The starting design, an 85-residue minibinder, sat with its third strand hydrogen-bonded between two strands of its target, the bacterial glycerol-3-phosphate regulon repressor. Every structure and outcome described here was computed from a model and remains a plausible prediction, untested by measurement.

Target sequence: MDRDDLLVVTNDFMVANLLMEASQCRVIHTGGTVCRENRSCVGESAARSLRHLAIDIAFISASCWGPRGLFTPDEDKVTVKQAVSEVSSKRVLLSDSSKYNRIATFLALPLESFDRVVTDTHLSESARELLSAGSCELVLAG

Starting binder sequence: GSVRLVLRDPSGEEVEATASPNSGLAEDDEDYDGEVEDENAPGAQERAVARAVLRKAFSPKKLPLFLRAFPFLADAKKLTIAYIQ

Structure prediction before any mutation:
Amino acid sequence: MDRDDLLVVTNDFMVANLLMEASQCRVIHTGGTVCRENRSCVGESAARSLRHLAIDIAFISASCWGPRGLFTPDEDKVTVKQAVSEVSSKRVLLSDSSKYNRIATFLALPLESFDRVVTDTHLSESARELLSAGSCELVLAG
Amino acid sequence: GSVRLVLRDPSGEEVEATASPNSGLAEDDEDYDGEVEDENAPGAQERAVARAVLRKAFSPKKLPLFLRAFPFLADAKKLTIAYIQ
């Protein structure tokens, strides 16, 4: 099946810039409150821009994740991550193993909401066994 | 450093990509300071993986590999992907 009708939605300025330079796909940037350290946008405005979309697959990153799900100290990130989860058919968690088994104030998304988790090969064997017993598929990259 | 992404679909087939914070754009990089991402910046590794996955979706020759990793997308006439940090 020929497919040249790709749309990428992101809150990340670096991803948006790379796609503008290296692709012909349509790109939507959510806008919102700038988080300079992450080079991205967060907050209710970003979340609102997502809520009218239908997304086939969302790749969601996290600085803290574990068996319960992904956590953040930033409530404005909770809003954006929950919004994209609500409008997506499938969800993939992207985070490295150095961020595994860390928690923060806000549980943004439960791990059960993800179809796949992509992390690196430094994830411990016990963590791999625990996660493999759950509902999401674990993918090791590295 | 770089991250080798291997996605395994339900059939056991693997889709592989190498991800690096400075991969992909380095080929088009003309010495612009703002174009090279610090590997240690928050989210740099995740962005590198997202770039690698998305490049498979953009290339006609590699799109079948992307769809095998996410077979639930096979019937879609359009493909809408999100990356949220």

Binder residues Leu79 to Ile84 paired with target Asp5 to Val9 on one side and Asp56 to Ser61 on the other. Two binder helices covered hydrophobic target residues, including Leu6, Ile57, Phe59 and Leu94.

In round 1, the binder bearing p.Arg51Lys + p.Phe58Leu + p.Leu73Pro was predicted to perform about like the starting design, which remained the running best. The pose shifted, taking binder position 58 from the patch around target Leu6 and Leu19 to Ser95 and Asp96. Binder Lys51 left target Leu18, while Pro73 traded packing on Asp56 for a backbone hydrogen bond to Arg3.

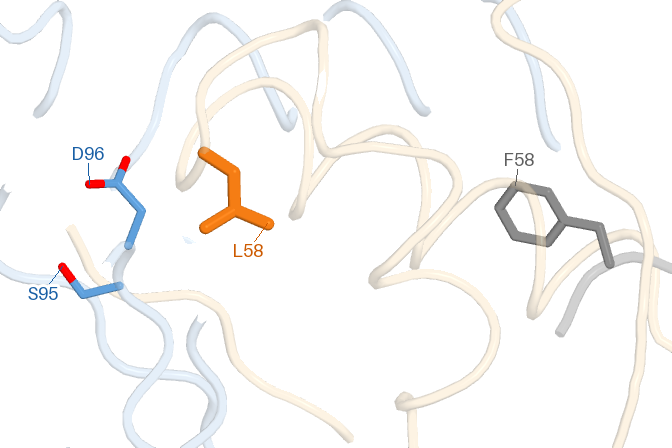
Binder p.Phe58Leu is shown in the new pose, with the old side chain gray, the new one orange, and target Ser95 and Asp96 blue. These views use one predicted model apiece and draw its polar contacts as dashes; the description keeps to bonds found in a majority of the models.

With p.Phe72Trp + p.Ala76Glu + p.Ala82Met + p.Ile84Leu in round 2, affinity was expected to decrease. No reliable pose emerged. Binder Ala82 and Ile84 had fitted against target residues including Ile55 and Val80, so reshaping them may have disturbed the strand's seating.

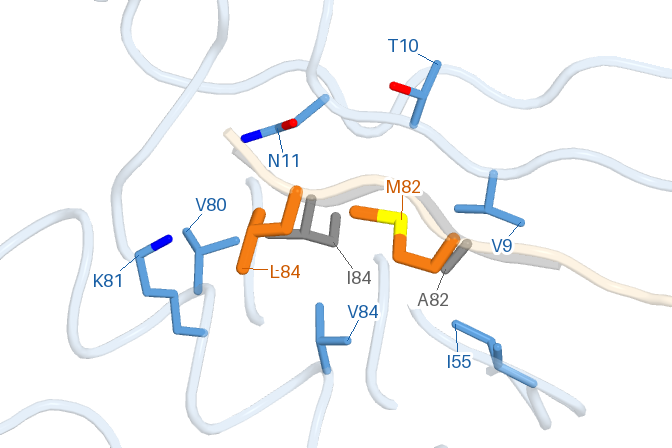
Binder p.Ile84Leu + p.Ala82Met is shown with target Val9, Ile55, Val80 and Val84.

Versus the running best, round 3's p.Asp33Ser + p.Gln45Arg + p.Phe58Leu + p.Leu63Arg was predicted to bind better, and was kept. Binder Arg45 formed a salt bridge to target Asp96 where glutamine had no steady partner, a plausible contribution. The smaller binder Leu58 retained target Leu6 and Cys25, Arg63 lay against target Arg3 despite their like charges, and Ser33 stayed off the interface.

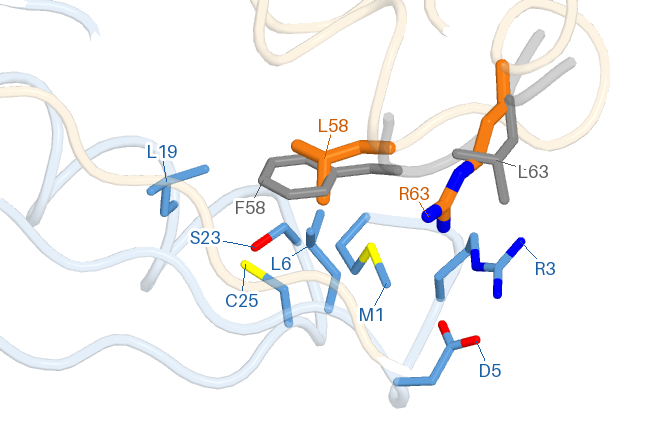
Binder p.Phe58Leu + p.Leu63Arg is shown with target Arg3, Asp5, Leu6 and Cys25.

In round 4, the binder bearing p.Arg8Leu + p.Glu35Asp + p.Ser59Ala + p.Leu73Met was predicted to fall far short of the running best. Binder Asp35, one methylene shorter than glutamate, only grazed target Met14, and Met73 kept target Ile57 but lost Asp56. Packing on target Leu18 and Leu94 also thinned, suggesting accumulated losses.

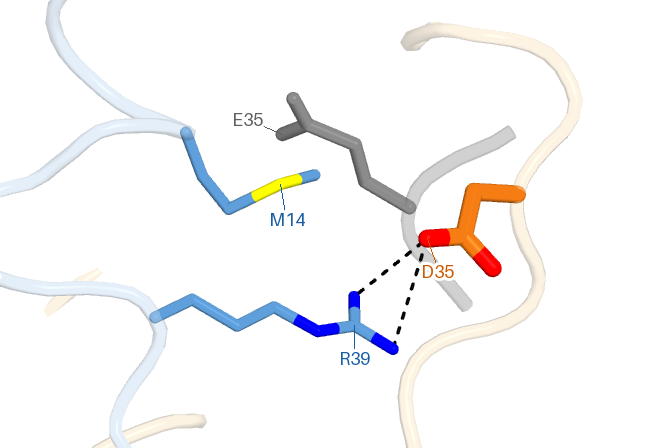
Binder p.Glu35Asp is shown in the new pose with target Met14 and Arg39.

With p.Leu7Tyr + p.Ala57Tyr + p.Lys77Tyr + p.Ile81Val in round 5, affinity was expected to drop sharply. The binder could not be placed reliably. Valine may have underfilled the space binder Ile81 occupied among target Leu6, Ile57 and Phe59, although the bulky tyrosines could equally have interfered.

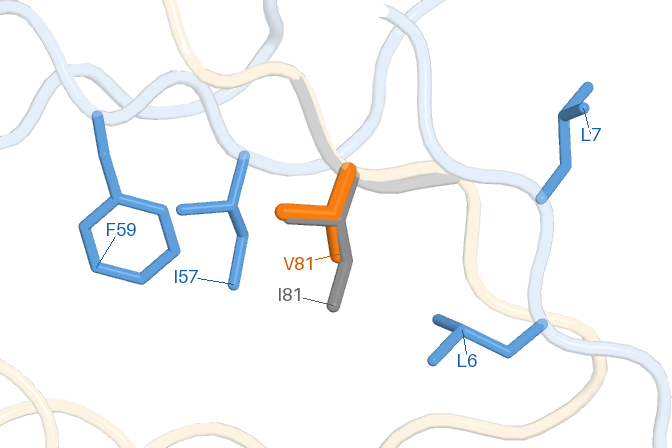
Binder p.Ile81Val is shown with target Leu6, Leu7, Ile57 and Phe59.

Versus the running best, round 6's p.Ala57Ile + p.Arg63Lys + p.Phe72Leu + p.Leu79Ala was predicted to bind far worse. Its pose was also uncertain. Binder Leu79 had rested against target Leu6 and Asp56, packing that alanine's methyl group probably could not replace.

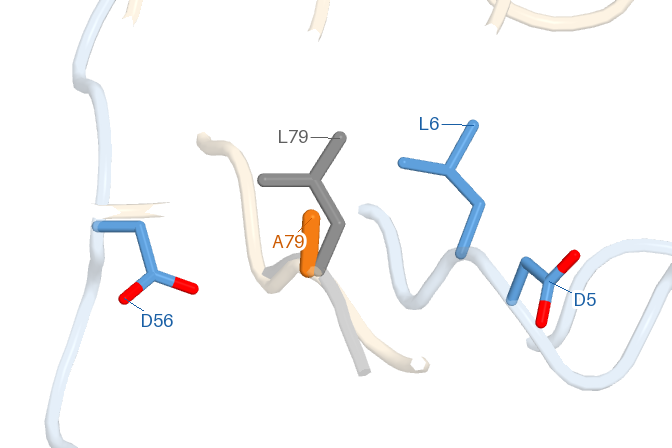
Binder p.Leu79Ala is shown with target Asp5, Leu6 and Asp56.

In round 7, the binder bearing p.Asn22Arg + p.Lys56Met + p.Phe70Met was predicted to outperform the running best by a wide margin, and replaced it. Of the new residues, only Met70 steadily touched the target, keeping Ile57 and Arg116 but releasing Phe59. Elsewhere, binder Glu35 gained a salt bridge to target Arg39, and binder Arg63 a hydrogen bond to the backbone of target Asp5. Flexible methionine may have let the interface settle, but its effect was not isolated.

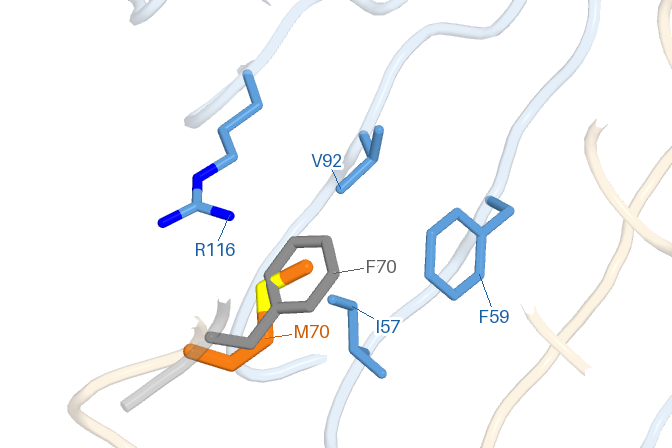
Binder p.Phe70Met is shown with target Ile57, Phe59, Val92 and Arg116.

With p.Ala82Phe + p.Tyr83Phe in round 8, affinity was expected to fall steeply. Binder Phe82 reached additional target residues, including Thr30 and Leu50, but Phe83 lost the backbone pairing with target Val9 and packing on Asp12, Val15 and Leu94. Extra hydrophobic contact apparently could not make up for a disturbed strand.

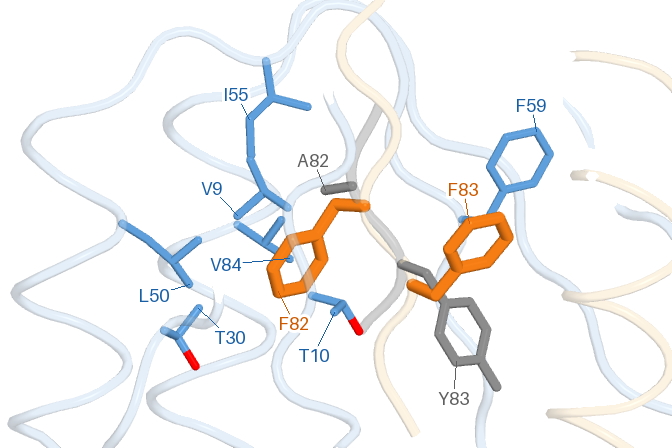
Binder p.Ala82Phe + p.Tyr83Phe is shown with target Val9, Thr30, Leu50 and Phe59.

Versus the running best, round 9's p.Tyr32Phe + p.Gly34Asn + p.Ile81Val + p.Tyr83Glu was predicted to bind much worse. No dependable pose was found. Binder Phe32 lacked the hydroxyl that had bonded to target Glu21, and Glu83 would have put a charge, probably a costly one, against hydrophobic target Val15, Phe59 and Leu94.

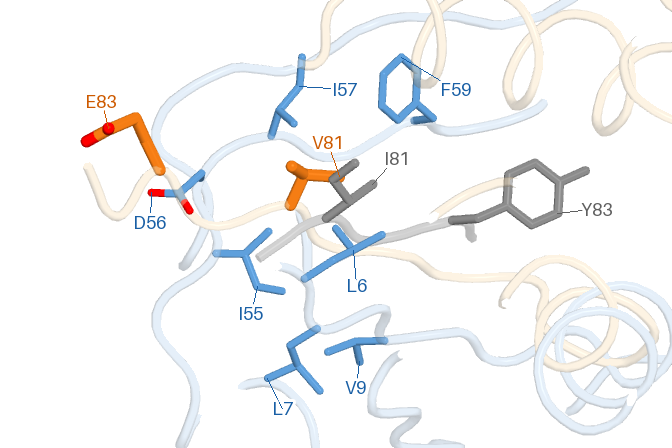
Binder p.Tyr83Glu + p.Ile81Val is overlaid on the earlier pose with target Leu6, Val9, Ile57 and Phe59.

In round 10, the binder bearing p.Leu5Pro + p.Glu37Asp + p.Val49Arg was predicted to trail far behind the running best. Binder Val49 had packed against target Leu94, whereas Arg49, in a shifted pose, merely brushed Ala22, Ser23 and Gln24. Binder Asp37 lost target Met14, and proline, lacking an amide hydrogen, may have weakened the binder's first strand.

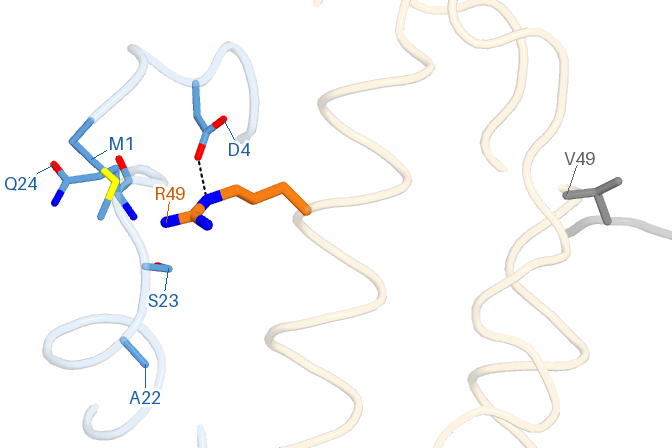
Binder p.Val49Arg is shown in the new pose with target Ala22, Ser23 and Gln24.

With p.Leu5Ile + p.Val6Leu + p.Arg47Gln + p.Phe72Glu in round 11, affinity was expected to decrease greatly. Neutral binder Gln47 hydrogen-bonded to target Asp12 but surrendered arginine's salt bridge there and its contacts with Met14 and Asn38. The bridge from binder Glu35 to target Arg39 also vanished. A new one from binder Glu72 to target Lys90 apparently did not compensate.

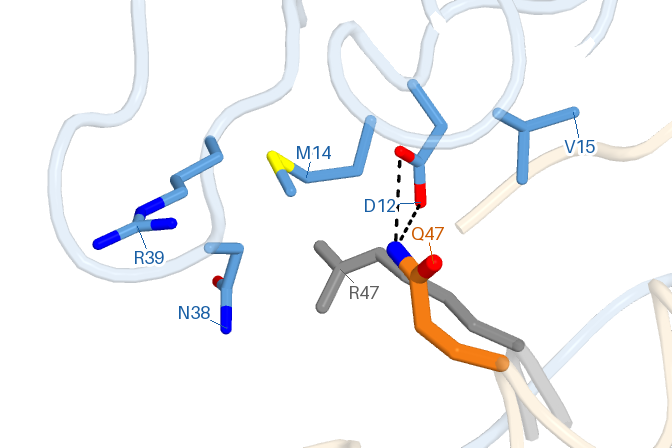
Binder p.Arg47Gln is shown with target Asp12, Met14, Asn38 and Arg39.

Versus the running best, round 12's p.Glu46Phe + p.Leu79Ala was predicted to bind far worse. Its placement was unresolved. Phenylalanine could not reproduce the salt bridge from binder Glu46 to target Lys99, but Leu79 was also truncated, as in round 6, so either substitution could have been responsible.

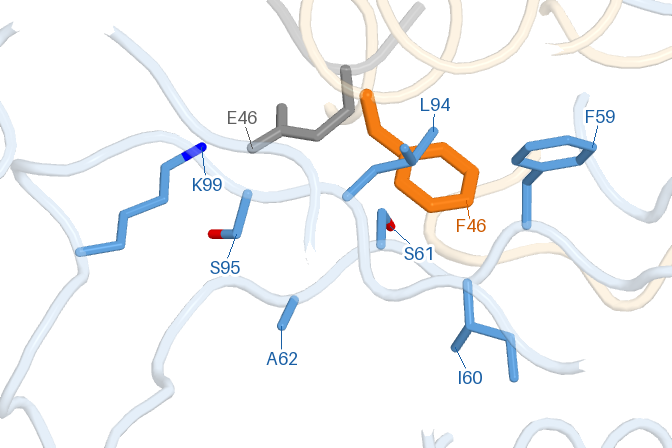
Binder p.Glu46Phe is overlaid on the earlier pose with target Ser61, Leu94, Ser95 and Lys99.

In round 13, the binder bearing p.Ala41Ser + p.Pro71Gly was predicted to outperform the running best, and was carried forward. Neither new residue held a target contact, although Pro71 had grazed target Arg116. Binder Phe66 gained packing on target Ile57, perhaps because glycine loosened the loop after the second helix.

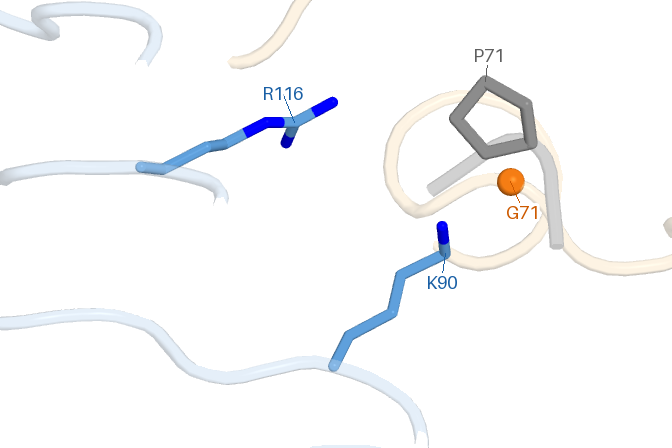
Binder p.Pro71Gly is shown with target Lys90 and Arg116.

With p.Phe66Val + p.Thr80Glu in round 14, affinity was expected to fall sharply. In a different pose, binder Val66 no longer reached target Ile57, and Glu80 lost threonine's packing on target Leu7 and Ile55. Backbone pairing changed too, suggesting that beta-branched threonine suited this strand better.

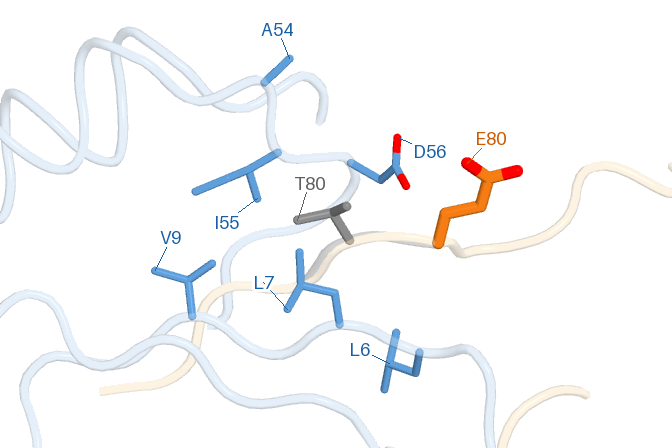
Binder p.Thr80Glu is shown with target Leu7, Ile55 and Asp56.

Versus the running best, round 15's p.Tyr32His + p.Ser59Leu + p.Ile81Trp + p.Tyr83Gln was predicted to bind much worse. Binder Trp81 and Gln83 preserved their backbone pairing, but Trp81 lost target Val8, and Gln83 lost target Asp12, Phe59 and Leu94. Binder His32 left target Leu18 and Glu21. Pairing alone therefore seemed insufficient.

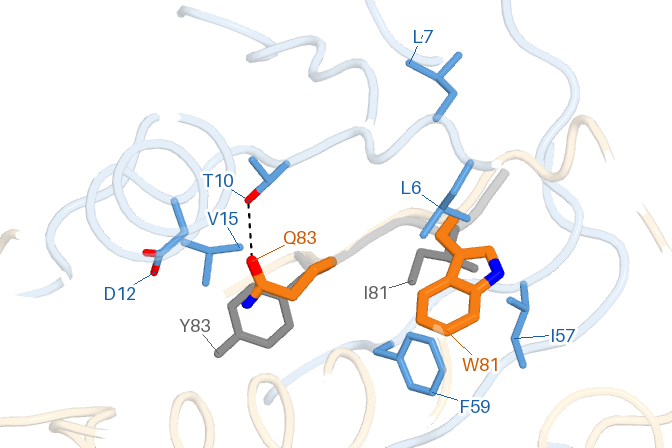
Binder p.Ile81Trp + p.Tyr83Gln is shown with target Leu6, Thr10, Val15, Ile57 and Phe59.

In round 16, the binder bearing p.Val3Leu + p.Leu25Tyr was predicted to underperform the running best. Binder position 3 remained peripheral, while Tyr25 gave up leucine's packing on target Leu18, Leu19 and Ala22. That helical patch may favor a smaller, aliphatic side chain.

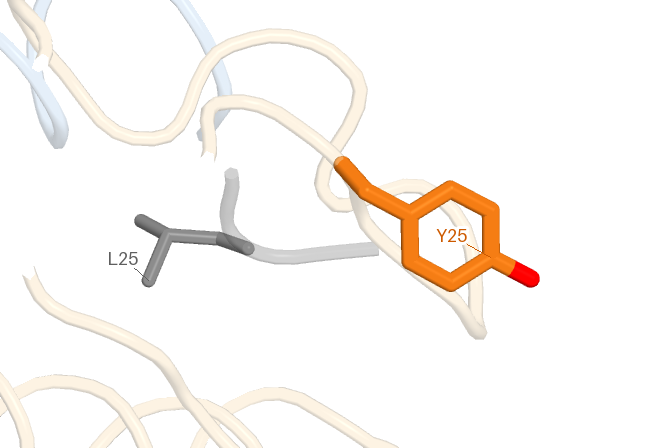
Binder p.Leu25Tyr is shown in the new pose, with no target residue near enough to draw.

With p.Ala26Ser + p.Ala48Leu in round 17, affinity was expected to increase, and both substitutions were kept. Neither position steadily touched the target before or after, so the contacts did not explain the gain.

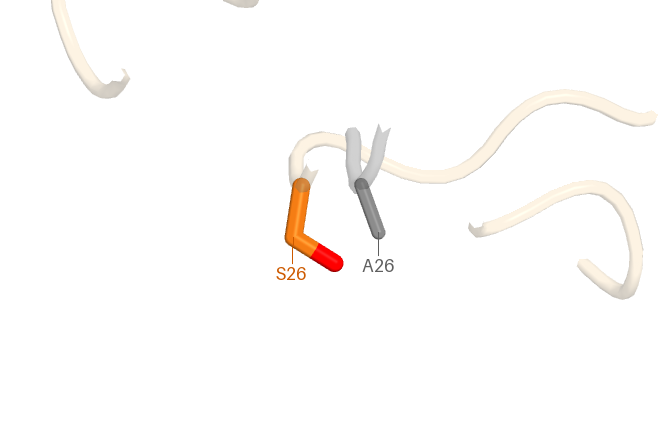
Binder p.Ala26Ser is shown, with no target residue near enough to draw.

The best design overall combined the substitutions of rounds 3, 7, 13 and 17. It was predicted to bind far better than the start, with a confidently modelled interface.

Final binder sequence: GSVRLVLRDPSGEEVEATASPRSGLSEDDEDYSGEVEDENSPGARERLVARAVLRMALSPKKRPLFLRAMGFLADAKKLTIAYIQ

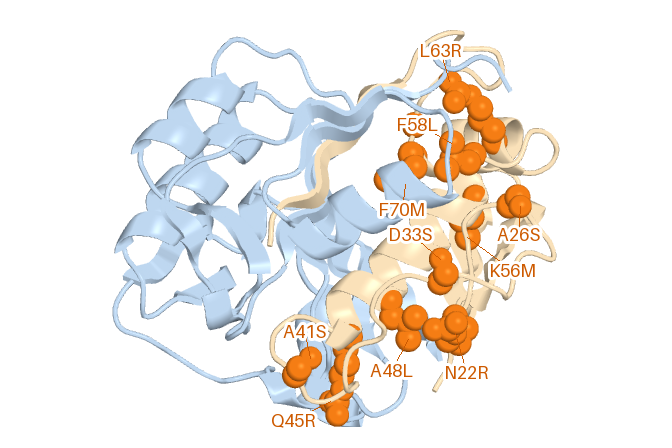
The final complex is shown with the target pale blue, the binder pale orange, and side chains that differ from the start as orange spheres.

For this target, the predictions favored an undisturbed binder strand from Leu79 to Ile84: aliphatic side chains at 79, 81 and 84, threonine at 80, a small residue at 82 and tyrosine at 83. Every round that altered this strand lost ground, although substitutions always came in groups, so individual preferences remain inferences.

Around the strand, the predictions favored complementary charges, with binder Glu35, Arg45, Glu46 and Arg47 facing target Arg39, Asp96, Lys99 and Asp12, respectively. They also favored hydrophobic cover from binder Leu25 and Tyr32 over target Leu18, binder Val49 over target Leu94, and binder Phe66 and Met70 over target Ile57. They argued against adding bulk or charge to the paired strand, shortening its hydrophobic side chains, or removing the salt bridges beside it.